Scientist: The target is a Peptidase M15A C-terminal domain-containing protein from unclassified Gemmatimonadota, possibly just one domain: MMTVAQFAEAVHQYERHFGASETSGFRTPVHNRFEGGQPDSAHLFGLARDLVYDGAVPPLNDVQSFAAPLGLMVIRETDKPHDHIQPTGWKVWVAEHADLIPRVT

The starting antibody Fv is: VH: EVQLVESGGGLVQPGGSLRLSCAASGFTFSDYSISWVRQAPGKGLEWVASIYISTGGRDYADSVKGRFTISADTSKNTAYLQMNSLRAEDTAVYYCARSQVFNPMFDLWGQGTLVTVSS VL: DIQMTQSPSSLSASVGDRVTITCRASQDIGGVLAWYQQKPGKAPKLLIYSAFVLESGVPSRFSGSGSGTDFTLTISSLQPEDFATYYCQQYDDSPRTFGQGTKVEIK

Backbone model:
């Protein structure tokens, strides 16, 4: 089972293994809009991290293979300077908690 | 000895109601999500409803919204599915299944309880 | 909703055969896919999650691969206890959806 603390610990294992540093974690609704984030972003719940690598960027398959058993999903977008990490199945969680997710327009 | 045990299935007429129970043992109930997954005779699997035990967050398949209600009683380590306005197409074996709060594949299943809706 | 399509719907095989079952998602689900085994009269049992990670206690003759939309379950040397129906399932988005199943029968 993954809590906020367990998420943070799993991400710390990932960071140690690949040599990565956090650039973003929890976001306020205003900060999330400034960064272009979605209203249901995991950053709004402290359940996301944006990471950069201290050295060479590891292959996507390598990071996803390491992250999967930890319950972590790694998203790499070509137009962003970082990798995004959130719990696997975040969209399922959002659907089950729709009334609890802040909506800022 | 980690297990889920369903009960409450039976024969019911269309338009009737039935309440299923899913009793959990051998693990910390509040750490998980409980789902109902059904299988019509000779058919595949269909997710029906889920509840996150610690938060009470819940969701339903479109085919059952407004008719079925999932709930849980943590003092009894039991989840429930209240099924109202039953239809023939609701006839199935109903399994309860456990998933982690995140990474929500179904890692533990009960043996199922049969619900038959017949006129 | 994400539709999951399995192929073939059924197959016949002999003990010792290599068996391959495919699963296709209607949209990119990354690697967020599970495989289940179900024997007649029994509940499904989780075999593989995250497309390739074996659940504890699952024999190493089972393996999974794929990413995006196309996924494969392989049984390297079919055993008598492997005659069952196999389901894939995506758990990337709600509703979590299953393939229609692949029945593996004795030849």
């Amino acid at each position: 089972m993954m809590t906020v603390a367990q998420f943070a610990e799993a991400v710390h294992q990932y960071e140690r293994h690949f040599g990565a540093s956090e650039t973003s974690g929890f976001r306020t609704p205003v900060h999330n809009r400034f960064e272009g984030g979605q209203p249901d972003s995991a950053h709004l719940f402290g359940l996301a991290r944006d990471l950069v690598y201290d050295g060479a960027v590891p292959p996507l398959n390598d990071v996803q293979s390491f992250a999967a058993p930890l319950g972590l999903m790694v998203i790499r977008e070509t137009d962003k300077p970082h990798d995004h990490i959130q719990p696997t199945g975040w969209k399922v969680w959002v659907a089950e908690h729709a009334d609890l997710i802040p909506r800022v327009t | 000895e980690v297990q889920l045990v369903e009960s409450g299935g039976g024969l019911v007429q269309p338009g009737g109601s039935l309440r299923l129970s899913c009793a959990a043992s051998g693990f910390t109930f509040s750490d998980y999500s409980i789902s109902w997954v059904r299988q019509a005779p000779g058919k595949g699997l269909e997710w029906v409803a889920s509840i996150y035990i610690s938060t009470g967050g819940r969701d339903y398949a479109d085919s059952v919204k407004g008719r079925f209600t999932i709930s849980a009683d943590t003092s009894k380590n039991t989840a429930y599915l209240q099924m109202n306005s039953l239809r023939a197409e609701d006839t199935a074996v109903y399994y309860c299944a456990r998933s982690q709060v995140f990474n929500p594949m179904f890692d533990l299943w009960g043996q199922g309880t049969l619900v038959t809706v017949s006129s | 909703d994400i539709q999951m399509t399995q192929s073939p719907s059924s197959l016949s095989a002999s003990v010792g055969d290599r068996v391959t079952i495919t699963c296709r998602a209607s949209q990119d689900i990354g690697g967020v896919l599970a495989w289940y085994q179900q024997k007649p009269g029994k509940a499904p049992k989780l075999l593989i999650y995250s497309a390739f990670v074996l659940e504890s206690g699952v024999p190493s003759r089972f393996s999974g691969s794929g990413s995006g939309t196309d996924f494969t379950l392989t049984i390297s040397s079919l055993q008598p206890e492997d005659f069952a129906t196999y389901y894939c399932q995506q758990y990337d988005d709600s509703p979590r959806t299953f393939g229609q199943g692949t029945k593996v029968e004795i030849k």

How does it sit?

Colleague: All structures and binding effects here come from computation, not measurement. Numbering is sequential along each chain; antibody residues are marked heavy or light, and the rest are the target's. Heavy CDR-H2 meets the helix bearing Glu96 and His97, while CDR-H3 lies against Met1, Met2 and the loop around Thr88. Light Asp92 and light Arg96 form salt bridges with Lys91 and Glu96, respectively.

Scientist: What does the first round do, with heavy Gly57Leu + light Tyr49His + light Ser50Trp + light Tyr91Arg?

Colleague: Predicted affinity falls sharply, so the start remains the incumbent, our running best. All four original residues only graze the target. Larger replacements may crowd it, but the variant has no reliable pose to inspect.

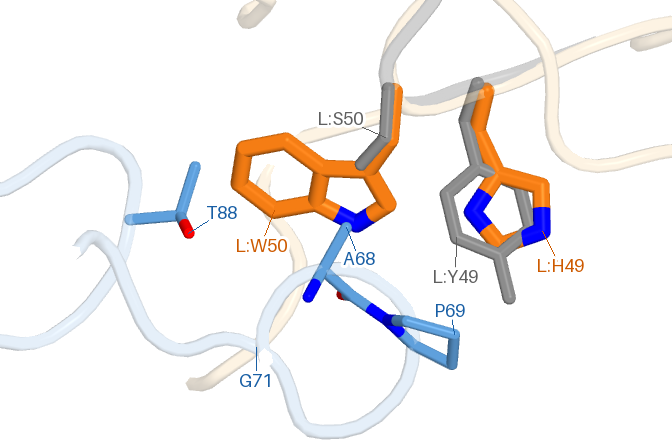
Light Ser50Trp + light Tyr49His are overlaid on the earlier pose near Ala68 and Pro69, with old side chains gray, new ones orange and target residues blue. Here and below, any dashes link polar atoms that lie close in one sampled model; the discussion ignores those that don't recur across predictions.

Scientist: And heavy Ser50Asp + heavy Arg58Leu + heavy Pro104Lys + light Tyr91Val?

Colleague: Predicted affinity falls. Heavy Asp50 trades a hydrogen bond to Glu96 for a nearby like charge. Heavy Lys104 gains a salt bridge there but leaves Gly89, and heavy Asn103 loses Thr88. A disturbed CDR-H3 may outweigh the new charge pair.

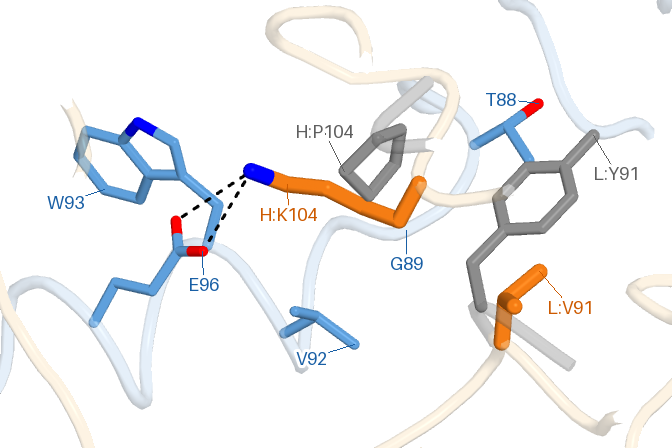
Heavy Pro104Lys + light Tyr91Val are shown with Thr88, Gly89, Val92 and Glu96.

Scientist: What about heavy Tyr52Phe + heavy Gln100Asn?

Colleague: Predicted affinity rises, making this the incumbent. Without its hydroxyl, heavy Phe52 gives up the bond to Glu96 but still packs against Trp93 and His97. Heavy Ser33 now bonds to Glu96, and heavy Val101 to the Gly89 backbone. Heavy position 100 has no lasting contact either way, so it might act through loop shape; neither substitution earns separate credit.

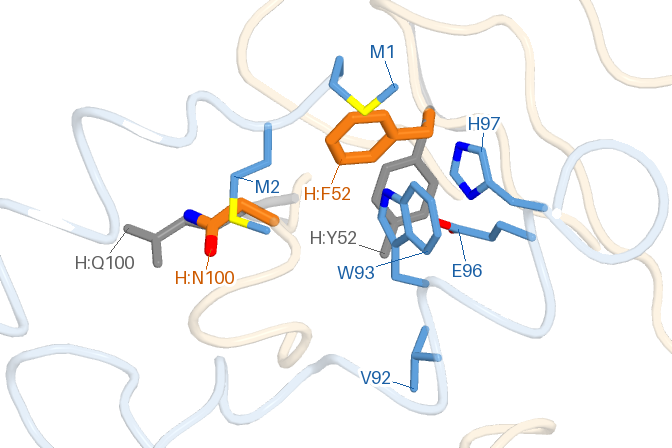
Heavy Tyr52Phe + heavy Gln100Asn appear with Trp93, Glu96 and His97.

Scientist: Next is heavy Phe52Tyr + heavy Ser54Asp + heavy Arg58Lys + heavy Met105Gln.

Colleague: Predicted affinity holds level, and the incumbent stays. Heavy Tyr52 regains Glu96 and heavy Asp54 reaches Met1, but the bonds just gained by heavy Ser33 and heavy Val101 disappear. Heavy Lys58 keeps the bond to Glu96, which runs between backbones.

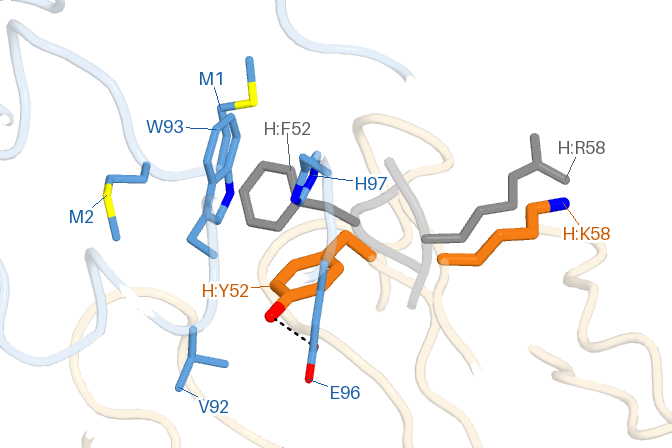
Heavy Phe52Tyr + heavy Arg58Lys are drawn with Trp93, Glu96 and His97.

Scientist: How does heavy Ser33Arg + heavy Ser50Arg + heavy Thr55Val + heavy Arg58Tyr fare?

Colleague: Predicted affinity falls steeply. No dependable pose emerges. Both serines bonded to Glu96, and two arginines may not fit there despite their complementary charge. Valine also lacks the hydroxyl heavy Thr55 offered His97.

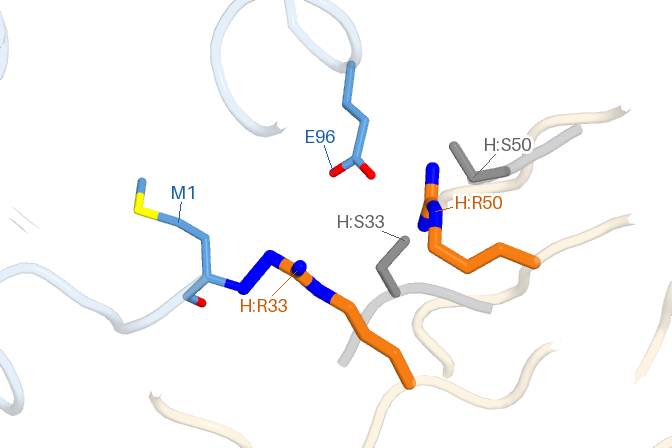
Heavy Ser33Arg + heavy Ser50Arg are shown with Met1 and Glu96.

Scientist: And heavy Thr55Ile + heavy Gly57Tyr + heavy Phe102Tyr + heavy Pro104His?

Colleague: There is a large fall in predicted affinity. The pose is uncertain, so causes are guesses: that hydroxyl goes again, and rings replace heavy Gly57 beside the helix and heavy Pro104 against Gly89 and Val92.

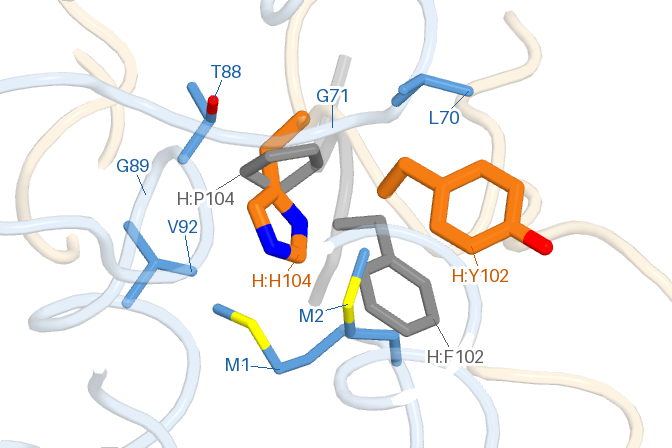
Heavy Phe102Tyr + heavy Pro104His appear with Gly71, Thr88, Gly89 and Val92.

Scientist: What about heavy Ser33Ile + heavy Pro104Val + light Phe52Lys + light Asp93Ser?

Colleague: Predicted affinity falls. Heavy Ile33 loses Glu96, while light Lys52 exchanges packing on Ser65 and Ala68 for a hydrogen bond to Asn61. Heavy Val104 keeps proline's contacts, though perhaps not its rigidity, as heavy Val101 loses its bond to Gly89.

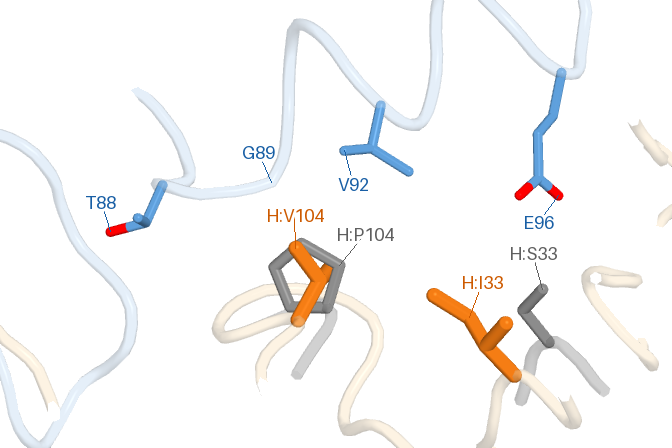
Heavy Pro104Val + heavy Ser33Ile are drawn with Gly89, Val92 and Glu96.

Scientist: Then heavy Phe52Gly + heavy Gly57Tyr + light Val32Phe + light Tyr91Asp?

Colleague: Predicted affinity falls a long way. With no trustworthy pose, I can only point to what changes: the ring against Trp93 and His97 vanishes, heavy position 57 gains bulk, and both light residues against Thr88 are replaced.

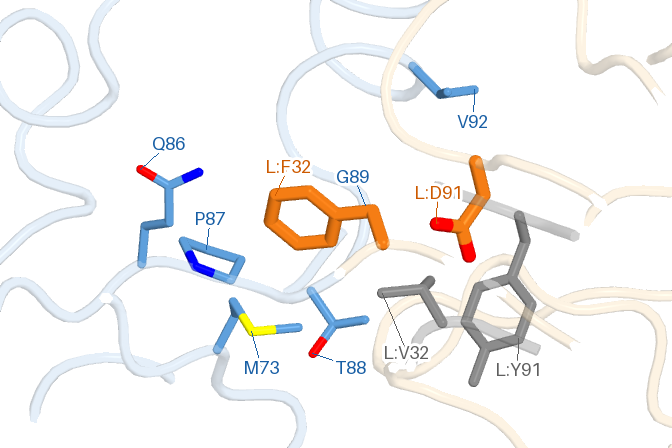
Light Val32Phe + light Tyr91Asp are shown with Met73, Thr88 and Gly89.

Scientist: What comes of heavy Thr55Leu + light Val53Tyr + light Ser94Tyr + light Arg96Tyr?

Colleague: A sharp fall in predicted affinity, with no convincing pose. The substitutions remove heavy Thr55's hydrogen bond to His97 and light Arg96's salt bridge to Glu96, and add rings where smaller residues skimmed the target. Any of these could contribute.

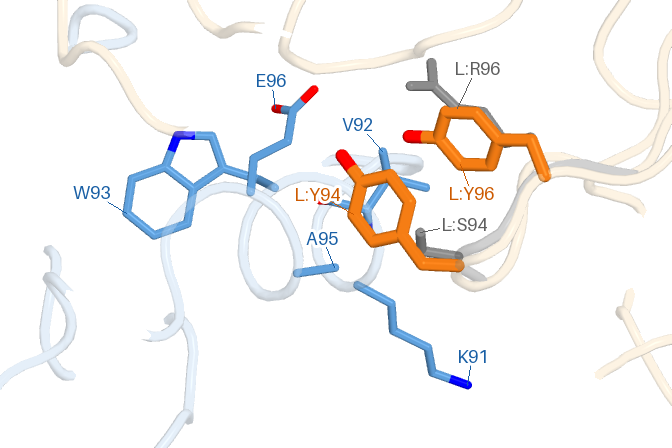
Light Ser94Tyr + light Arg96Tyr are overlaid on the earlier pose near Val92, Ala95 and Glu96.

Scientist: How about heavy Phe102Trp + light Asp92Tyr?

Colleague: Predicted affinity is about unchanged, so neither carries forward from this round. Heavy Trp102 gains Met2, leaves Gly71 and shifts its backbone bond from Thr88 to Gly89. Light Tyr92 swaps the Lys91 salt bridge for packing against Lys91 and Met73. These trades may cancel.

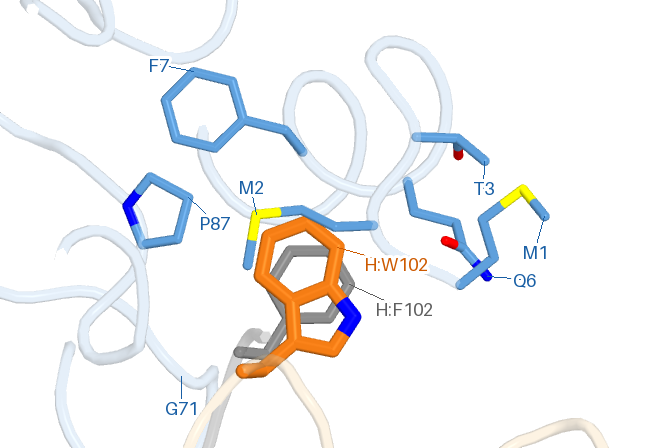
Heavy Phe102Trp appears with Met2, Gln6, Phe7 and Pro87.

Scientist: And heavy Gly57Ser + light Phe52Tyr?

Colleague: Here predicted affinity falls. Light Tyr52 adds hydrogen bonds to Gln64 and Ser65, and heavy Ser57 touches His97, but heavy Ser33 and heavy Arg58 lose their bonds to Glu96. Even a small side chain at heavy position 57 may displace CDR-H2.

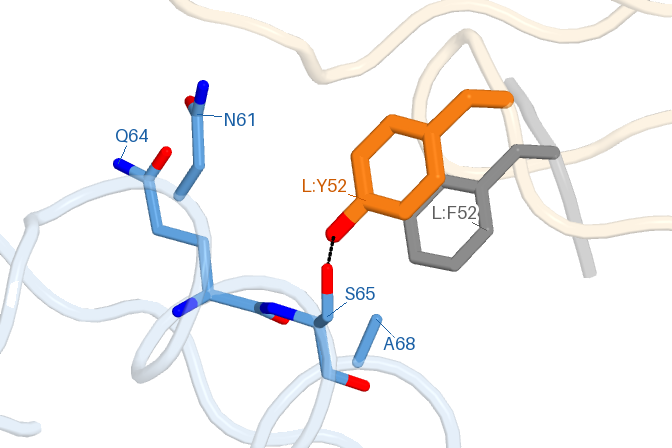
Light Phe52Tyr is drawn with Asn61, Gln64, Ser65 and Ala68.

Scientist: Next is heavy Ser33Thr + heavy Ser50Asp + light Tyr49Phe + light Asp92Asn.

Colleague: Predicted affinity hardly moves, and the incumbent stands. Both serines' bonds to Glu96 go, while light Asp93 takes over the Lys91 salt bridge. The contacts don't explain why this costs so little, but heavy Asp50 can evidently be tolerated beside Glu96.

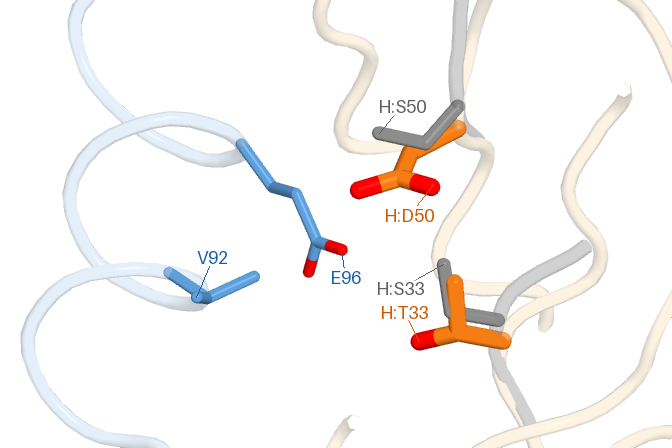
Heavy Ser50Asp + heavy Ser33Thr are shown with Val92 and Glu96.

Scientist: What about heavy Val101Tyr + heavy Pro104Thr?

Colleague: Predicted affinity falls. Heavy Tyr101 packs against Met1 and Met2, giving up Trp93 and the Gly89 backbone bond. Heavy Thr104 keeps Val92 but also leaves Gly89, suggesting that CDR-H3 sits less snugly.

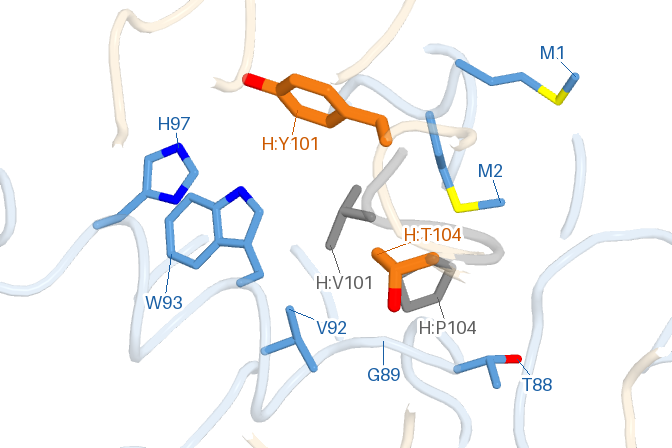
Heavy Val101Tyr + heavy Pro104Thr appear with Met1, Met2, Gly89 and Val92.

Scientist: And heavy Ser33Tyr + heavy Phe102Trp + light Gly30Tyr + light Phe52Arg?

Colleague: Predicted affinity rises, and all four enter the incumbent. Light Tyr30 reaches hydrophobic Met73 and Ile75, where glycine had no lasting contact, and its backbone bonds to Gln64. Heavy Tyr33 trades a hydrogen bond for packing against Val92 and Glu96, while the backbones of heavy Ile51 and heavy Phe52 now bond to Glu96. Heavy Trp102 again gains Met2, and light Arg52 bonds to Asn61. Broader packing plausibly helps, though no substitution is isolated.

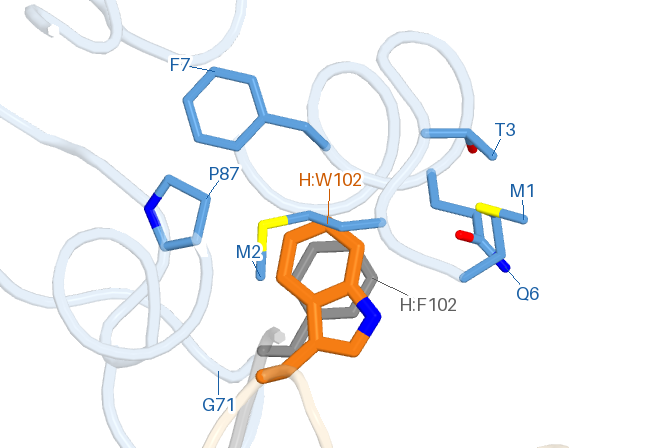
Heavy Phe102Trp is drawn with Met2, Gln6, Phe7 and Pro87.

Scientist: Then heavy Tyr33Ile + heavy Gly57Lys + heavy Asn103Leu + heavy Pro104Leu?

Colleague: Predicted affinity falls drastically. No pose is reliable. Leucine cannot supply heavy Asn103's side-chain hydrogen bonding, and that residue bonded to the Ala68 backbone. Losing the ring against Val92, or the glycine and proline that may shape these loops, could also matter.

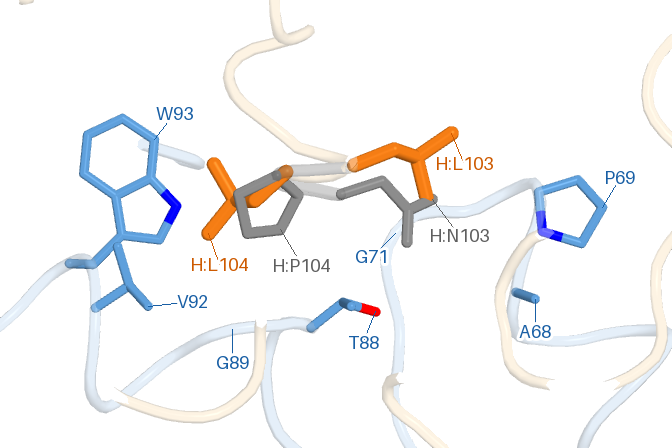
Heavy Pro104Leu + heavy Asn103Leu are shown with Ala68, Gly89 and Val92.

Scientist: What does heavy Ser54Arg + heavy Arg58Lys + light Ser50Gly + light Asp92Tyr do?

Colleague: Predicted affinity rises, giving a new incumbent. Light Tyr92 again trades its salt bridge for packing against Met73 and Lys91. Light Tyr49 and light Val53 settle against Pro69, perhaps because light Gly50 makes room. Heavy Lys58 preserves the backbone bond, and heavy Arg54 finds no lasting partner. The gain belongs to the set.

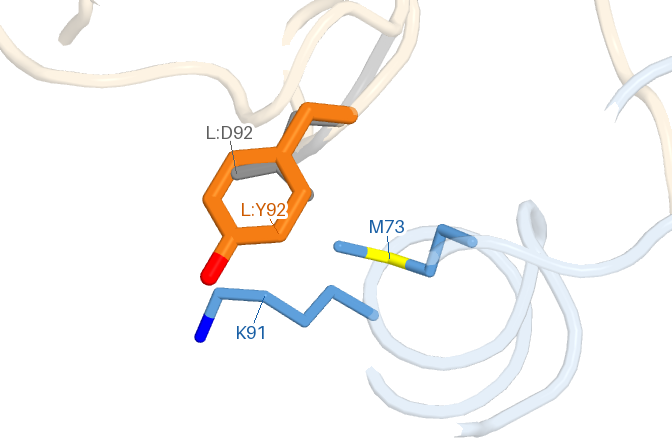
Light Asp92Tyr appears with Met73 and Lys91.

Scientist: How about heavy Phe52Tyr + heavy Thr55Ser + heavy Trp102Phe + light Arg52Phe?

Colleague: Predicted affinity stays about level, so the incumbent holds. Heavy Ser55 retains the hydrogen bond to His97, and heavy Phe102 keeps Met2 and the Gly89 bond. Heavy Tyr52 adds a bond to the Met1 backbone, while light Phe52 packs against Asn61 and Ser65 but drops arginine's hydrogen bonds.

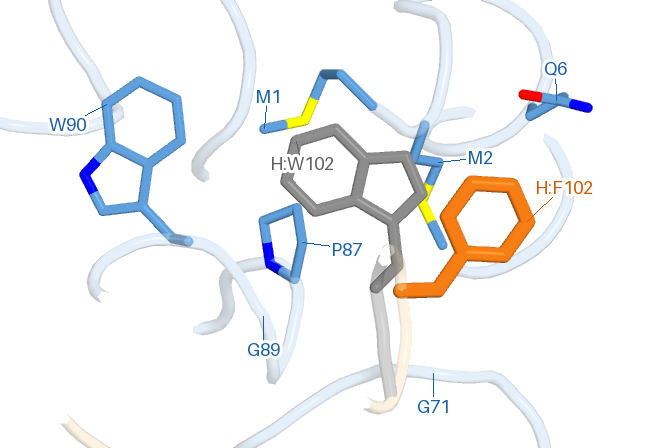
Heavy Trp102Phe is drawn with Met1, Met2, Pro87 and Gly89.

Scientist: And heavy Thr55Leu + light Tyr91Ser?

Colleague: Predicted affinity falls. Heavy Leu55 touches His97 but cannot hydrogen-bond to it, light Ser91 only brushes Thr88 where tyrosine packed, and heavy Ile51 loses its bond to Glu96. Either substitution could be responsible.

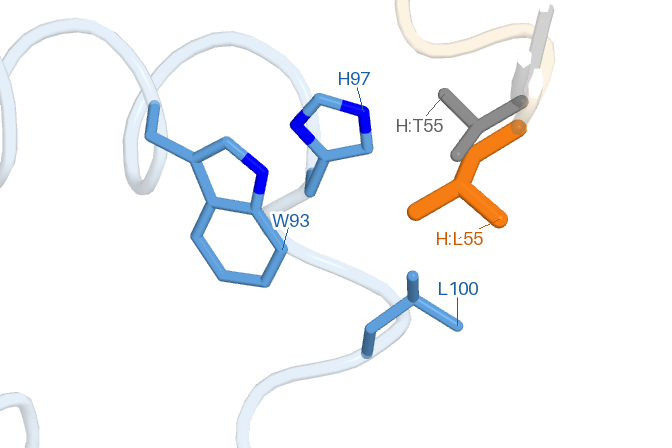
Heavy Thr55Leu is shown with Trp93, His97 and Leu100.

Scientist: Which design comes out best overall?

Colleague: The one combining the three accepted rounds, with a confidently modelled interface and predicted affinity far above the start: VH: EVQLVESGGGLVQPGGSLRLSCAASGFTFSDYYISWVRQAPGKGLEWVASIFIRTGGKDYADSVKGRFTISADTSKNTAYLQMNSLRAEDTAVYYCARSNVWNPMFDLWGQGTLVTVSS VL: DIQMTQSPSSLSASVGDRVTITCRASQDIYGVLAWYQQKPGKAPKLLIYGARVLESGVPSRFSGSGSGTDFTLTISSLQPEDFATYYCQQYYDSPRTFGQGTKVEIK

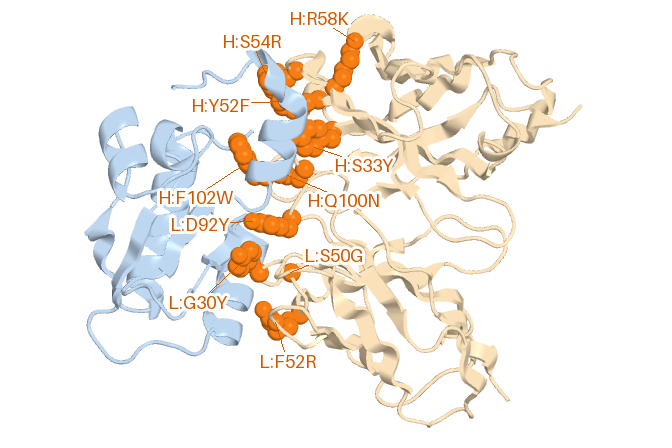
The whole final complex shows the target in pale blue, the binder in pale orange and side chains changed from the start as orange spheres.

Scientist: So what does this target want from a binder?

Colleague: Around Glu96 and His97, the predictions favor backbone hydrogen bonds from CDR-H2, glycine at heavy 57, a small hydroxyl side chain at heavy 55, and phenylalanine or tyrosine at heavy 52. Along Thr88, Gly89 and Val92, they favor heavy Pro104 and light Tyr91, with tryptophan or phenylalanine at heavy 102 against Met2. The best design also spreads tyrosines over exposed surface: heavy 33 against Val92, light 30 against Met73 and Ile75, and light 92 against Met73 and Lys91.

Avoid hydrophobic replacements at heavy 55, and replacing heavy Gly57, heavy Pro104 or light Tyr91. Every such variant loses predicted affinity, although always alongside other substitutions. Nor does an added salt bridge or hydrogen bond ensure a predicted gain when neighboring contacts slip.